# Nanobody variants against a Streptomyces cyclic nucleotide-binding domain-containing protein

The target is a cyclic nucleotide-binding domain-containing protein from Streptomyces: MSLAREVSFATGERIFNEGRKADRFWIIHTGTVVLDLHVPGRRAAVIETLGAGELLGWSWMIPPPHWHLGAEASSPVGAYEFDAAAVNELCEKDPELDHALRTYVAGVIAHRLRATRTRLLDLYAPYGAGRVP

The starting nanobody, numbered sequentially along its chain: QVQLQESGGGLVQAGGSLRLSCTTSGFTSNIVRMSWFRQAPGEEREFVGAISILFGLTDYADSVKGRFTISRDNAKNTFYLQMNSLKTEDTAVYYCAARVKTYSGDPEGKYYWGQGTQVTVSS

Structure prediction before any mutation:
């Protein structure tokens, strides 16, 4: 029994949508995936693009276990799919994997926080005369 | 910056084995994938195989499946390419490459390359 299943996604295929239950994740081995967020009255905003070796779909690690973003293949994608519950069990047996995974996710969250802060400041730039560096 | 140095190349007879090493240094914490490529004279650089840092998942070109194995040893800064059942068409300069996660949104990411090590398979 293998923890990982090889899967593929065609260009333009939705992999998951924000708000749905997060019960699995993927490691990309070929292709690219776009993460997006629905913006009322606009096309979905692109948040990040993922490529080979990157982890897709870590929301199940942070309660509540629902996707925080949507994901769509922007090329043909090959990936390894994991069941979240099975990975939790594996992390209990392998502290190095657990540490590596949580460190990776912390880096992603930190980056997204910085990017969001920058975007928010840009939106307020017309109103924020005299910004100090 | 990531610095890569290959070693272990040499001359070997067909059917033999050889193990290449790739030692990494610098800002290695952002490496997401280590790859091996090869280039024979007059040919384009060809993918050989790769290992993802998370979960150690491997991927190989069809021409080497079952004969070559990529591993990451207990020394976390070293990756190996074990080459078994070597054929004369495996003769090439072998390069290791590290894909580094960048937060710039570039889907190709950033690659760092080693200088290469020669493998020659004689009949």
């Amino acid at each position: 029994m293998s923890l990982a299943r090889e899967v593929s996604f065609a260009t333009g295929e939705r992999i998951f949508n924000e708000g749905r239950k997060a019960d699995r994740f993927w490691i990309i081995h070929t292709g690219t995936v776009v993460l997006d967020l629905h913006v009322p009255g606009r096309r979905a905003a692109v948040i990040e693009t993922l490529g080979a070796g990157e982890l897709l779909g870590w929301s199940w690690m942070i309660p509540p276990p629902h996707w925080h973003l949507g994901a769509e293949a922007s090329s043909p994608v090959g990936a390894y799919e994991f069941d979240a519950a099975a990975v939790n069990e594996l992390c209990e047996k392998d502290p190095e994997l657990d540490h590596a995974l949580r460190t990776y996710v912390a880096g992603v969250i930190a980056h997204r926080l910085r990017a969001t802060r920058t975007r928010l400041l840009d939106l307020y730039a017309p109103y924020g005369a005299g910004r100090v560096p | 910056q990531v610095q890569l140095q290959e070693s272990g190349g040499g001359l070997v007879q067909a059917g033999g084995s050889l193990r290449l090493s790739c030692t990494t240094s610098g800002f290695t914490s952002n490496i997401v994938r280590m790859s091996w490529f090869r280039q024979a004279p007059g040919e384009e650089r060809e993918f050989v195989g790769a290992i993802s840092i998370l979960f150690g998942l491997t991927d190989y070109a069809d021409s080497v499946k079952g004969r070559f194995t990529i591993s990451r040893d207990n020394a976390k800064n070293t990756f190996y390419l074990q080459m078994n059942s070597l054929k004369t068409e495996d003769t090439a300069v072998y390069y290791c490459a590290a894909r580094v996660k960048t937060y710039s949104g570039d889907p190709e990411g950033k690659y760092y390359w080693g200088q290469g090590t020669q493998v020659t398979v004689s009949s």

All structures and binding outcomes here are computed predictions, not measurements.

## CDR2 and the contacts around it

The first design combines S52T+Y103F. Binder Ser52, in CDR2, grazes target Ile27 and Gly53, while Tyr103, in CDR3, lies against target Gly107 and His111 and makes a backbone hydrogen bond to the latter. With these swaps, the binder is predicted to bind more strongly, and both are kept. Thr52 rests on Ile27, and Phe103 stays against His111 without the hydrogen bond. An added methyl group may suit the nonpolar isoleucine, but neither swap can be credited alone.

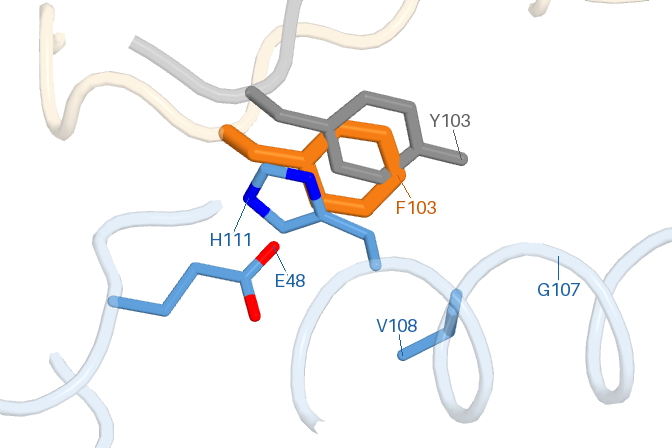
Y103F beside target Glu48, Gly107, Val108 and His111, with the old side chain gray, the new one orange and target residues blue. The close-ups each come from a single predicted structure, whose polar contacts are dashed; some don't hold up in repeat predictions, and the text doesn't count them.

F55V changes a CDR2 ring surrounded by target Phe25, Ile27, Phe82, Val87 and Leu97. Following this swap, predicted binding is greatly reduced. The model cannot place the binder reliably. Valine is also hydrophobic, but is probably too short to fill this pocket between strands and helices.

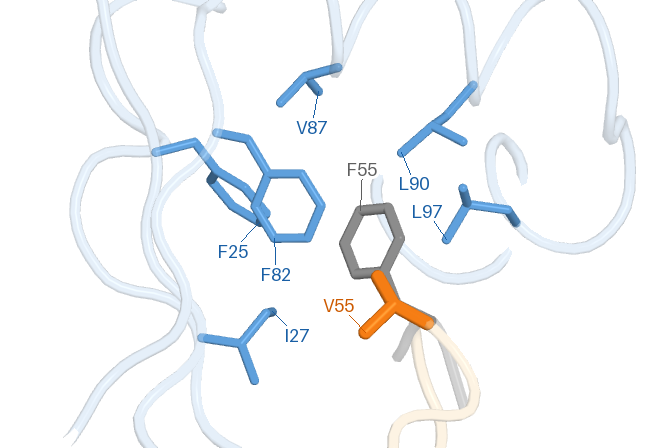
F55V with target Phe25, Ile27, Phe82, Val87, Leu90 and Leu97.

R33A shortens a CDR1 arginine that leans on target Ala52. Per the model, it probably impairs recognition. Ala33 only brushes target Gly53, and binder Leu54 loses target Ile27, suggesting that the long side chain helps seat the neighboring loop.

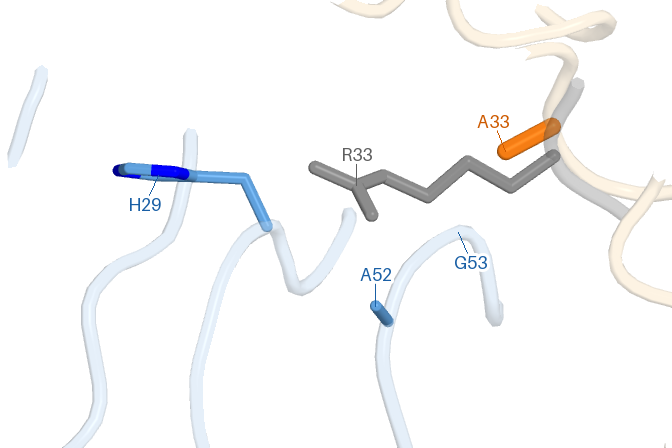
R33A with target His29, Ala52 and Gly53.

F103H puts a polar ring where the binder's phenylalanine meets target His111. So edited, the binder is expected to bind about as strongly as the best design so far, which keeps Phe103. His103 both touches His111 and hydrogen-bonds to it. Binder Asp59 and Thr102 gain hydrogen bonds to target His29 and Glu54, respectively, while binder Lys101 loses its salt bridges to target Glu48 and Glu54. These changes may cancel out.

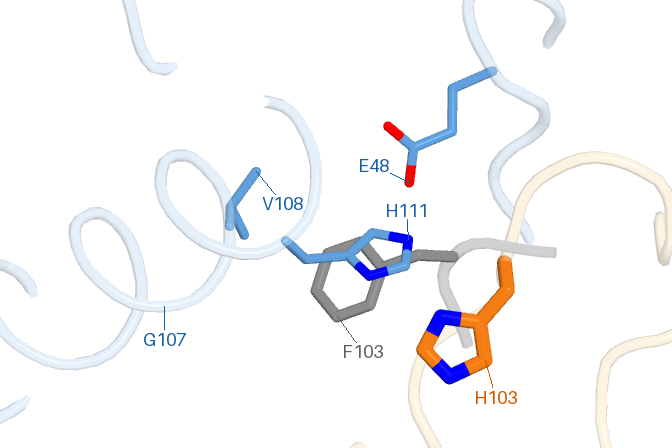
F103H with target Glu48, Gly107, Val108 and His111.

R33T+T58Y replaces the arginine on target Ala52 and a CDR2 threonine that just reaches target Tyr80. Following these swaps, modelled binding falls sharply. No dependable pose emerges, so contacts cannot show whether the shorter residue 33, the bulkier residue 58 or both are responsible.

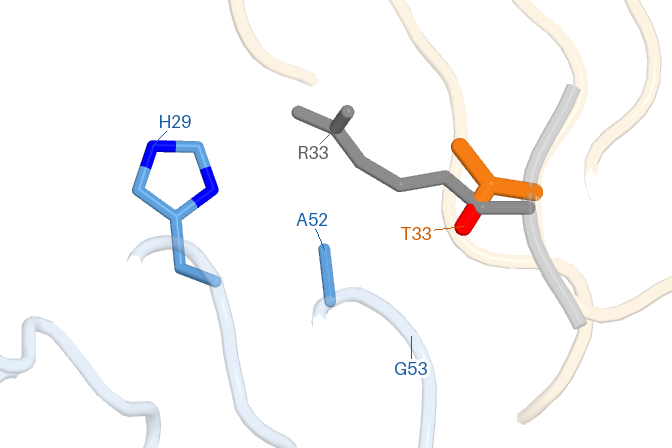
R33T with target His29, Ala52 and Gly53.

R33K+D59G changes the same arginine and removes the CDR2 aspartate lying against target His29. The model suggests that the pair impairs recognition. Lys33 keeps the Ala52 contact and hydrogen-bonds to the His29 backbone, but Gly59 makes no lasting contact, and binder Phe55 loses target Val87. Glycine may loosen CDR2, though the two effects cannot be separated.

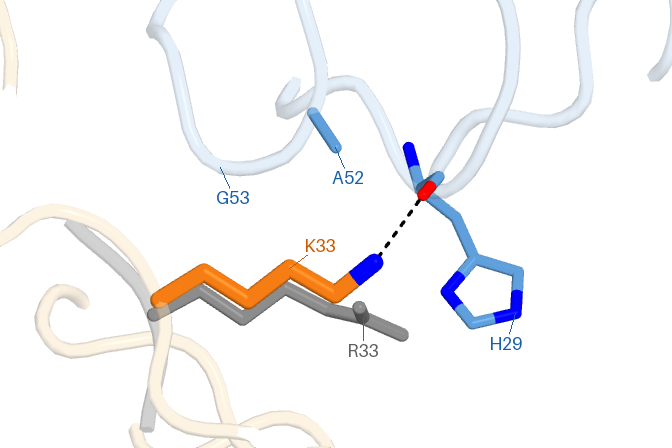
R33K with target His29, Ala52 and Gly53.

## The target strand at Thr49

G105P replaces a CDR3 glycine that skims target Thr49. With this swap, the binder is predicted to bind more strongly, and Pro105 joins the best design so far. The proline sits against target Val46 and makes a backbone hydrogen bond to Thr49, while binder Ser104 pairs with Thr49 backbone to backbone. Proline restricts backbone rotation and probably holds the loop in a shape that suits this strand.

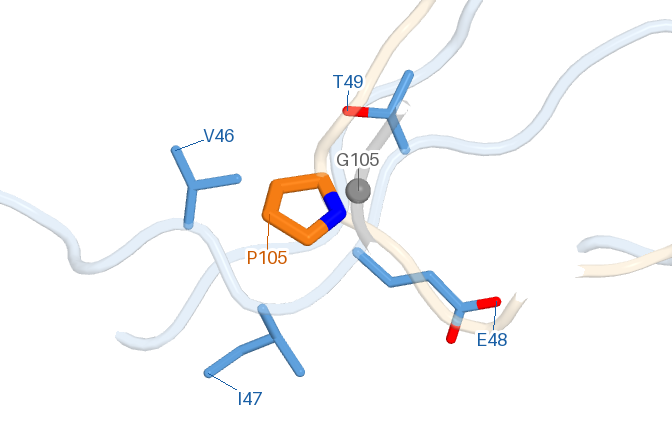
G105P with target Val46, Ile47, Glu48 and Thr49.

## The hydrophobic patch and its rim

L57R puts a charge in place of a CDR2 leucine touching target Met1, Ile27, Tyr80 and Phe82. Following the swap, computed binding is much weaker. The binder has no trustworthy placement, plausibly because these largely nonpolar neighbors cannot compensate for stripping water from an arginine.

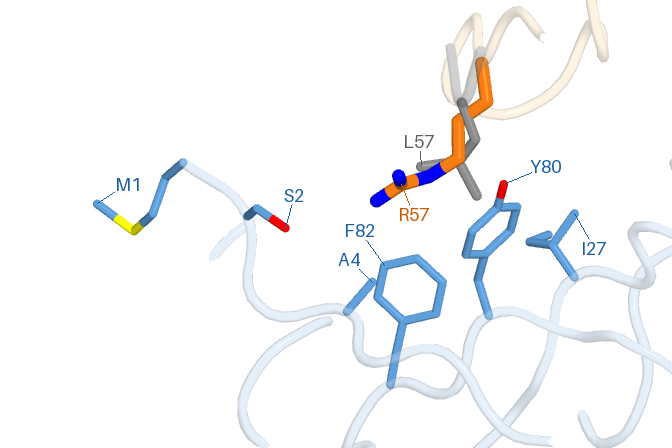
L57R with target Met1, Ser2, Ala4, Ile27, Tyr80 and Phe82.

V32Q lengthens a CDR1 residue resting on target Gly53 and Glu54. Per the model, it probably impairs recognition severely. Gln32 keeps both neighbors and binder Pro107 gains target Thr32, but binder Lys101 leaves target Tyr104 and the Ser104 bond to target Thr49 disappears. The longer, polar side chain may shift the binder enough to disturb CDR3.

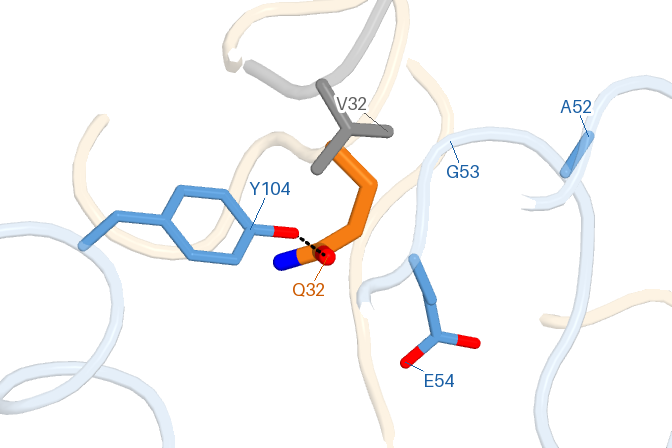
V32Q with target Ala52, Gly53, Glu54 and Tyr104.

F55M+P105G exchanges the ring in the target's hydrophobic pocket and the proline beside target Val46 and Thr49. Edited this way, the binder is expected to bind less strongly. Met55 reaches target Ile27, Phe82 and Leu97 but misses Phe25 and Val87. Gly105 has no persistent contact, and binder Ser104 loses its backbone pairing. Both swaps may contribute, since one fills the pocket less fully and the other undoes an earlier gain.

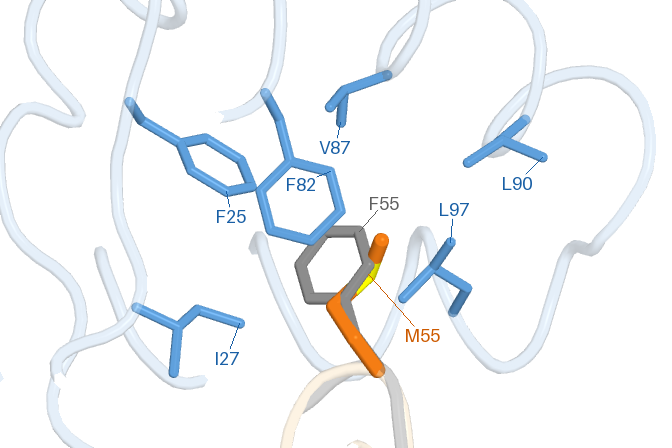
F55M with target Phe25, Ile27, Phe82, Val87, Leu90 and Leu97.

## CDR3 between helix and strand

F103S removes a ring that, in the best design so far, covers Gly107, Val108 and His111 on a target helix. Following this swap, predicted binding drops steeply. Ser103 scarcely reaches His111. Binder Lys101 trades packing against target Tyr104 for Glu54, binder Arg99 stops packing against target Ala52, and the Ser104 pairing is lost. A ring here probably braces the whole loop, which fits the tolerance for histidine.

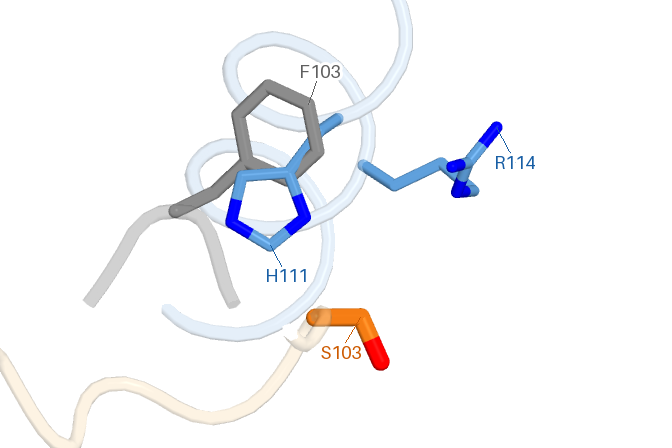
F103S with target His111 and Arg114, the old binder laid onto the new pose.

D106L replaces a CDR3 aspartate in marginal contact with target Thr49. Per the model, it probably enhances recognition, and it is carried forward. Leu106 touches Thr49 just as lightly, while binder Phe103 gains target Glu48. The contacts explain little, though removing a negative charge near a strand that carries a glutamate might help.

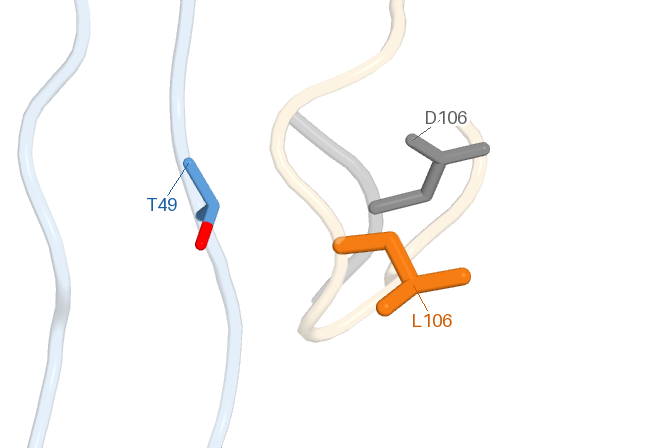
D106L with target Thr49.

F103R+P107N changes the ring against target Glu48, Val108 and His111, and a CDR3 proline that grazes target Thr32 and Thr49. With both swaps, the binder is predicted to bind far less strongly. Arg103 only brushes His111, as Asn107 does Thr49. Binder Lys101 moves from target Tyr104 to His111, binder Pro105 takes over the backbone pairing from Ser104, and binder Leu54 loses target Ala100. Losing the ring is a plausible cause, given F103S, but P107N may add to it.

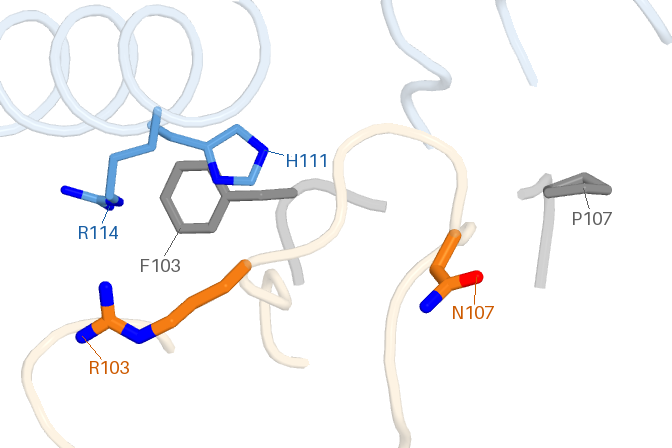
F103R+P107N with target His111 and Arg114, the old binder laid onto the new pose.

## Around target His29 and Ala52

R33T now comes alone, replacing an arginine that contacts target Ala52 and Gly53. Following the swap, modelled binding is reduced. Thr33 hydrogen-bonds to the Ala52 backbone, but binder Arg99 no longer packs there, and binder Phe103 exchanges target Glu48 for Gly107. The new bond apparently cannot replace the arginine's broad contact surface.

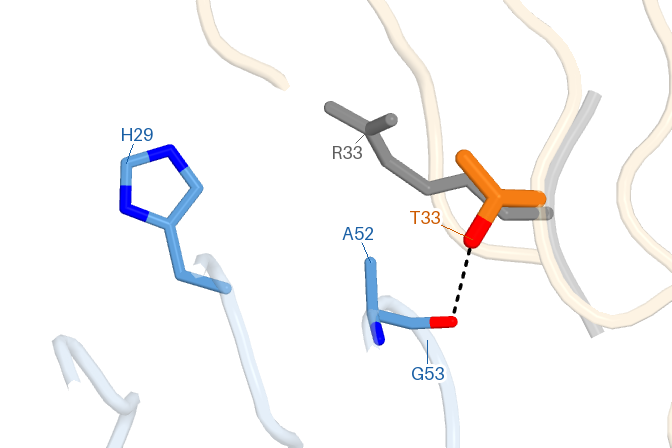
R33T with target His29, Ala52 and Gly53.

D59Y enlarges the CDR2 residue against target His29. According to the model, it probably weakens recognition. Tyr59 keeps that contact and bonds to the His29 backbone, and binder Thr58 gains a backbone hydrogen bond to target Tyr80. However, binder Arg33, Leu57 and Phe103 lose target Gly53, Met1 and Glu48, respectively. The bulky ring may gain local bonds at the cost of packing elsewhere.

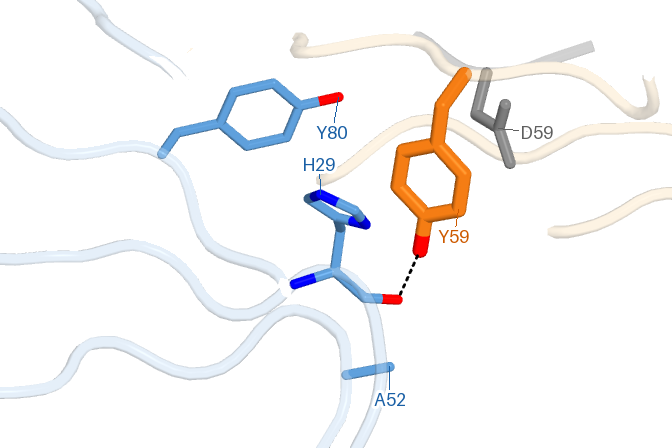
D59Y with target His29, Ala52 and Tyr80.

## The center and edge of the interface

L54V shortens a CDR2 leucine that spans the target's strand residues Ile27 and Leu55 and helix residues Ala100, Leu101 and Tyr104. With this swap, the binder is expected to bind less strongly. Val54 retains only the strand contacts, and binder Thr52 loses target Ile27 and Gly53. Valine seems too short to bridge across to the helix.

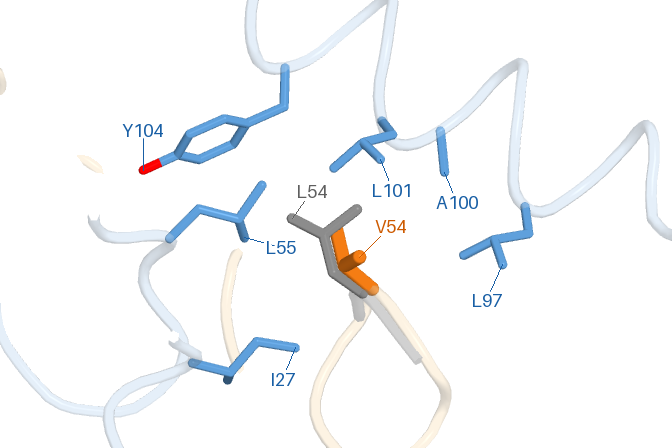
L54V with target Ile27, Leu55, Leu97, Ala100, Leu101 and Tyr104.

P107I replaces the CDR3 proline that lightly touches target Thr32 and Thr49. Following the swap, predicted binding is reduced. Ile107 only skims Thr49. Although binder Glu108 gains target Thr32, binder Arg99 loses its salt bridge to target Glu54, and Phe103 leaves target Glu48. The proline may matter more for loop shape than for direct contact.

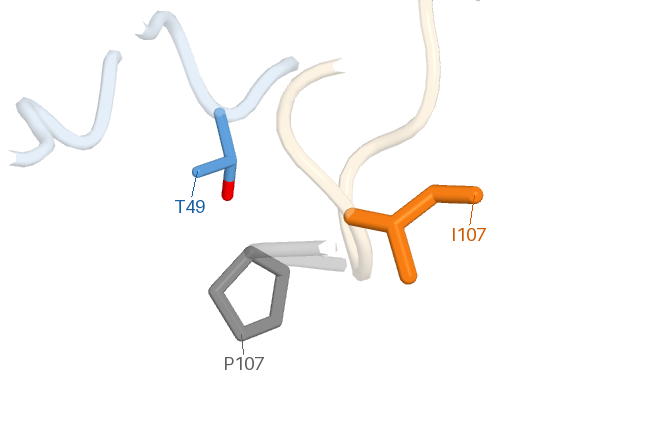
P107I with target Thr49.

## What the target wants from a binder

The best design overall carries S52T+Y103F+G105P+D106L. It is predicted to bind far better than the start, with moderate confidence in the modelled interface.

Its sequence: QVQLQESGGGLVQAGGSLRLSCTTSGFTSNIVRMSWFRQAPGEEREFVGAITILFGLTDYADSVKGRFTISRDNAKNTFYLQMNSLKTEDTAVYYCAARVKTFSPLPEGKYYWGQGTQVTVSS

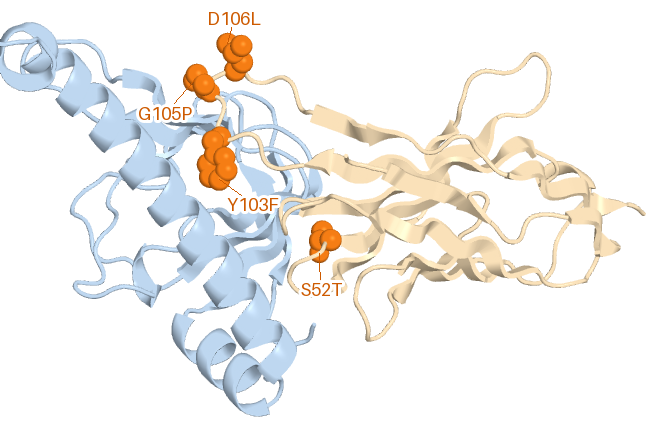
The whole final complex, with the target pale blue, the binder pale orange and side chains that differ from the start as orange spheres.

The predictions favor a hydrophobic CDR2 over the patch around target Ile27, with an aromatic ring at binder position 55 and leucines at 54 and 57. Beside it, they favor the binder's compact Val32, long Arg33 and small Asp59.

In CDR3, they favor a ring at 103 against target His111, with phenylalanine and histidine about equal. Prolines at 105 and 107 and leucine at 106 suit the stretch that runs along target Thr49. Binder Arg99 and Lys101 supply positive charge to target Glu54 and, for the lysine, Glu48, though neither is varied here.

The predictions argue against shrinking the hydrophobic anchors, putting arginine at 57 or glutamine at 32, and replacing either proline. They also caution against accepting a new hydrogen bond when it costs packing elsewhere in the interface.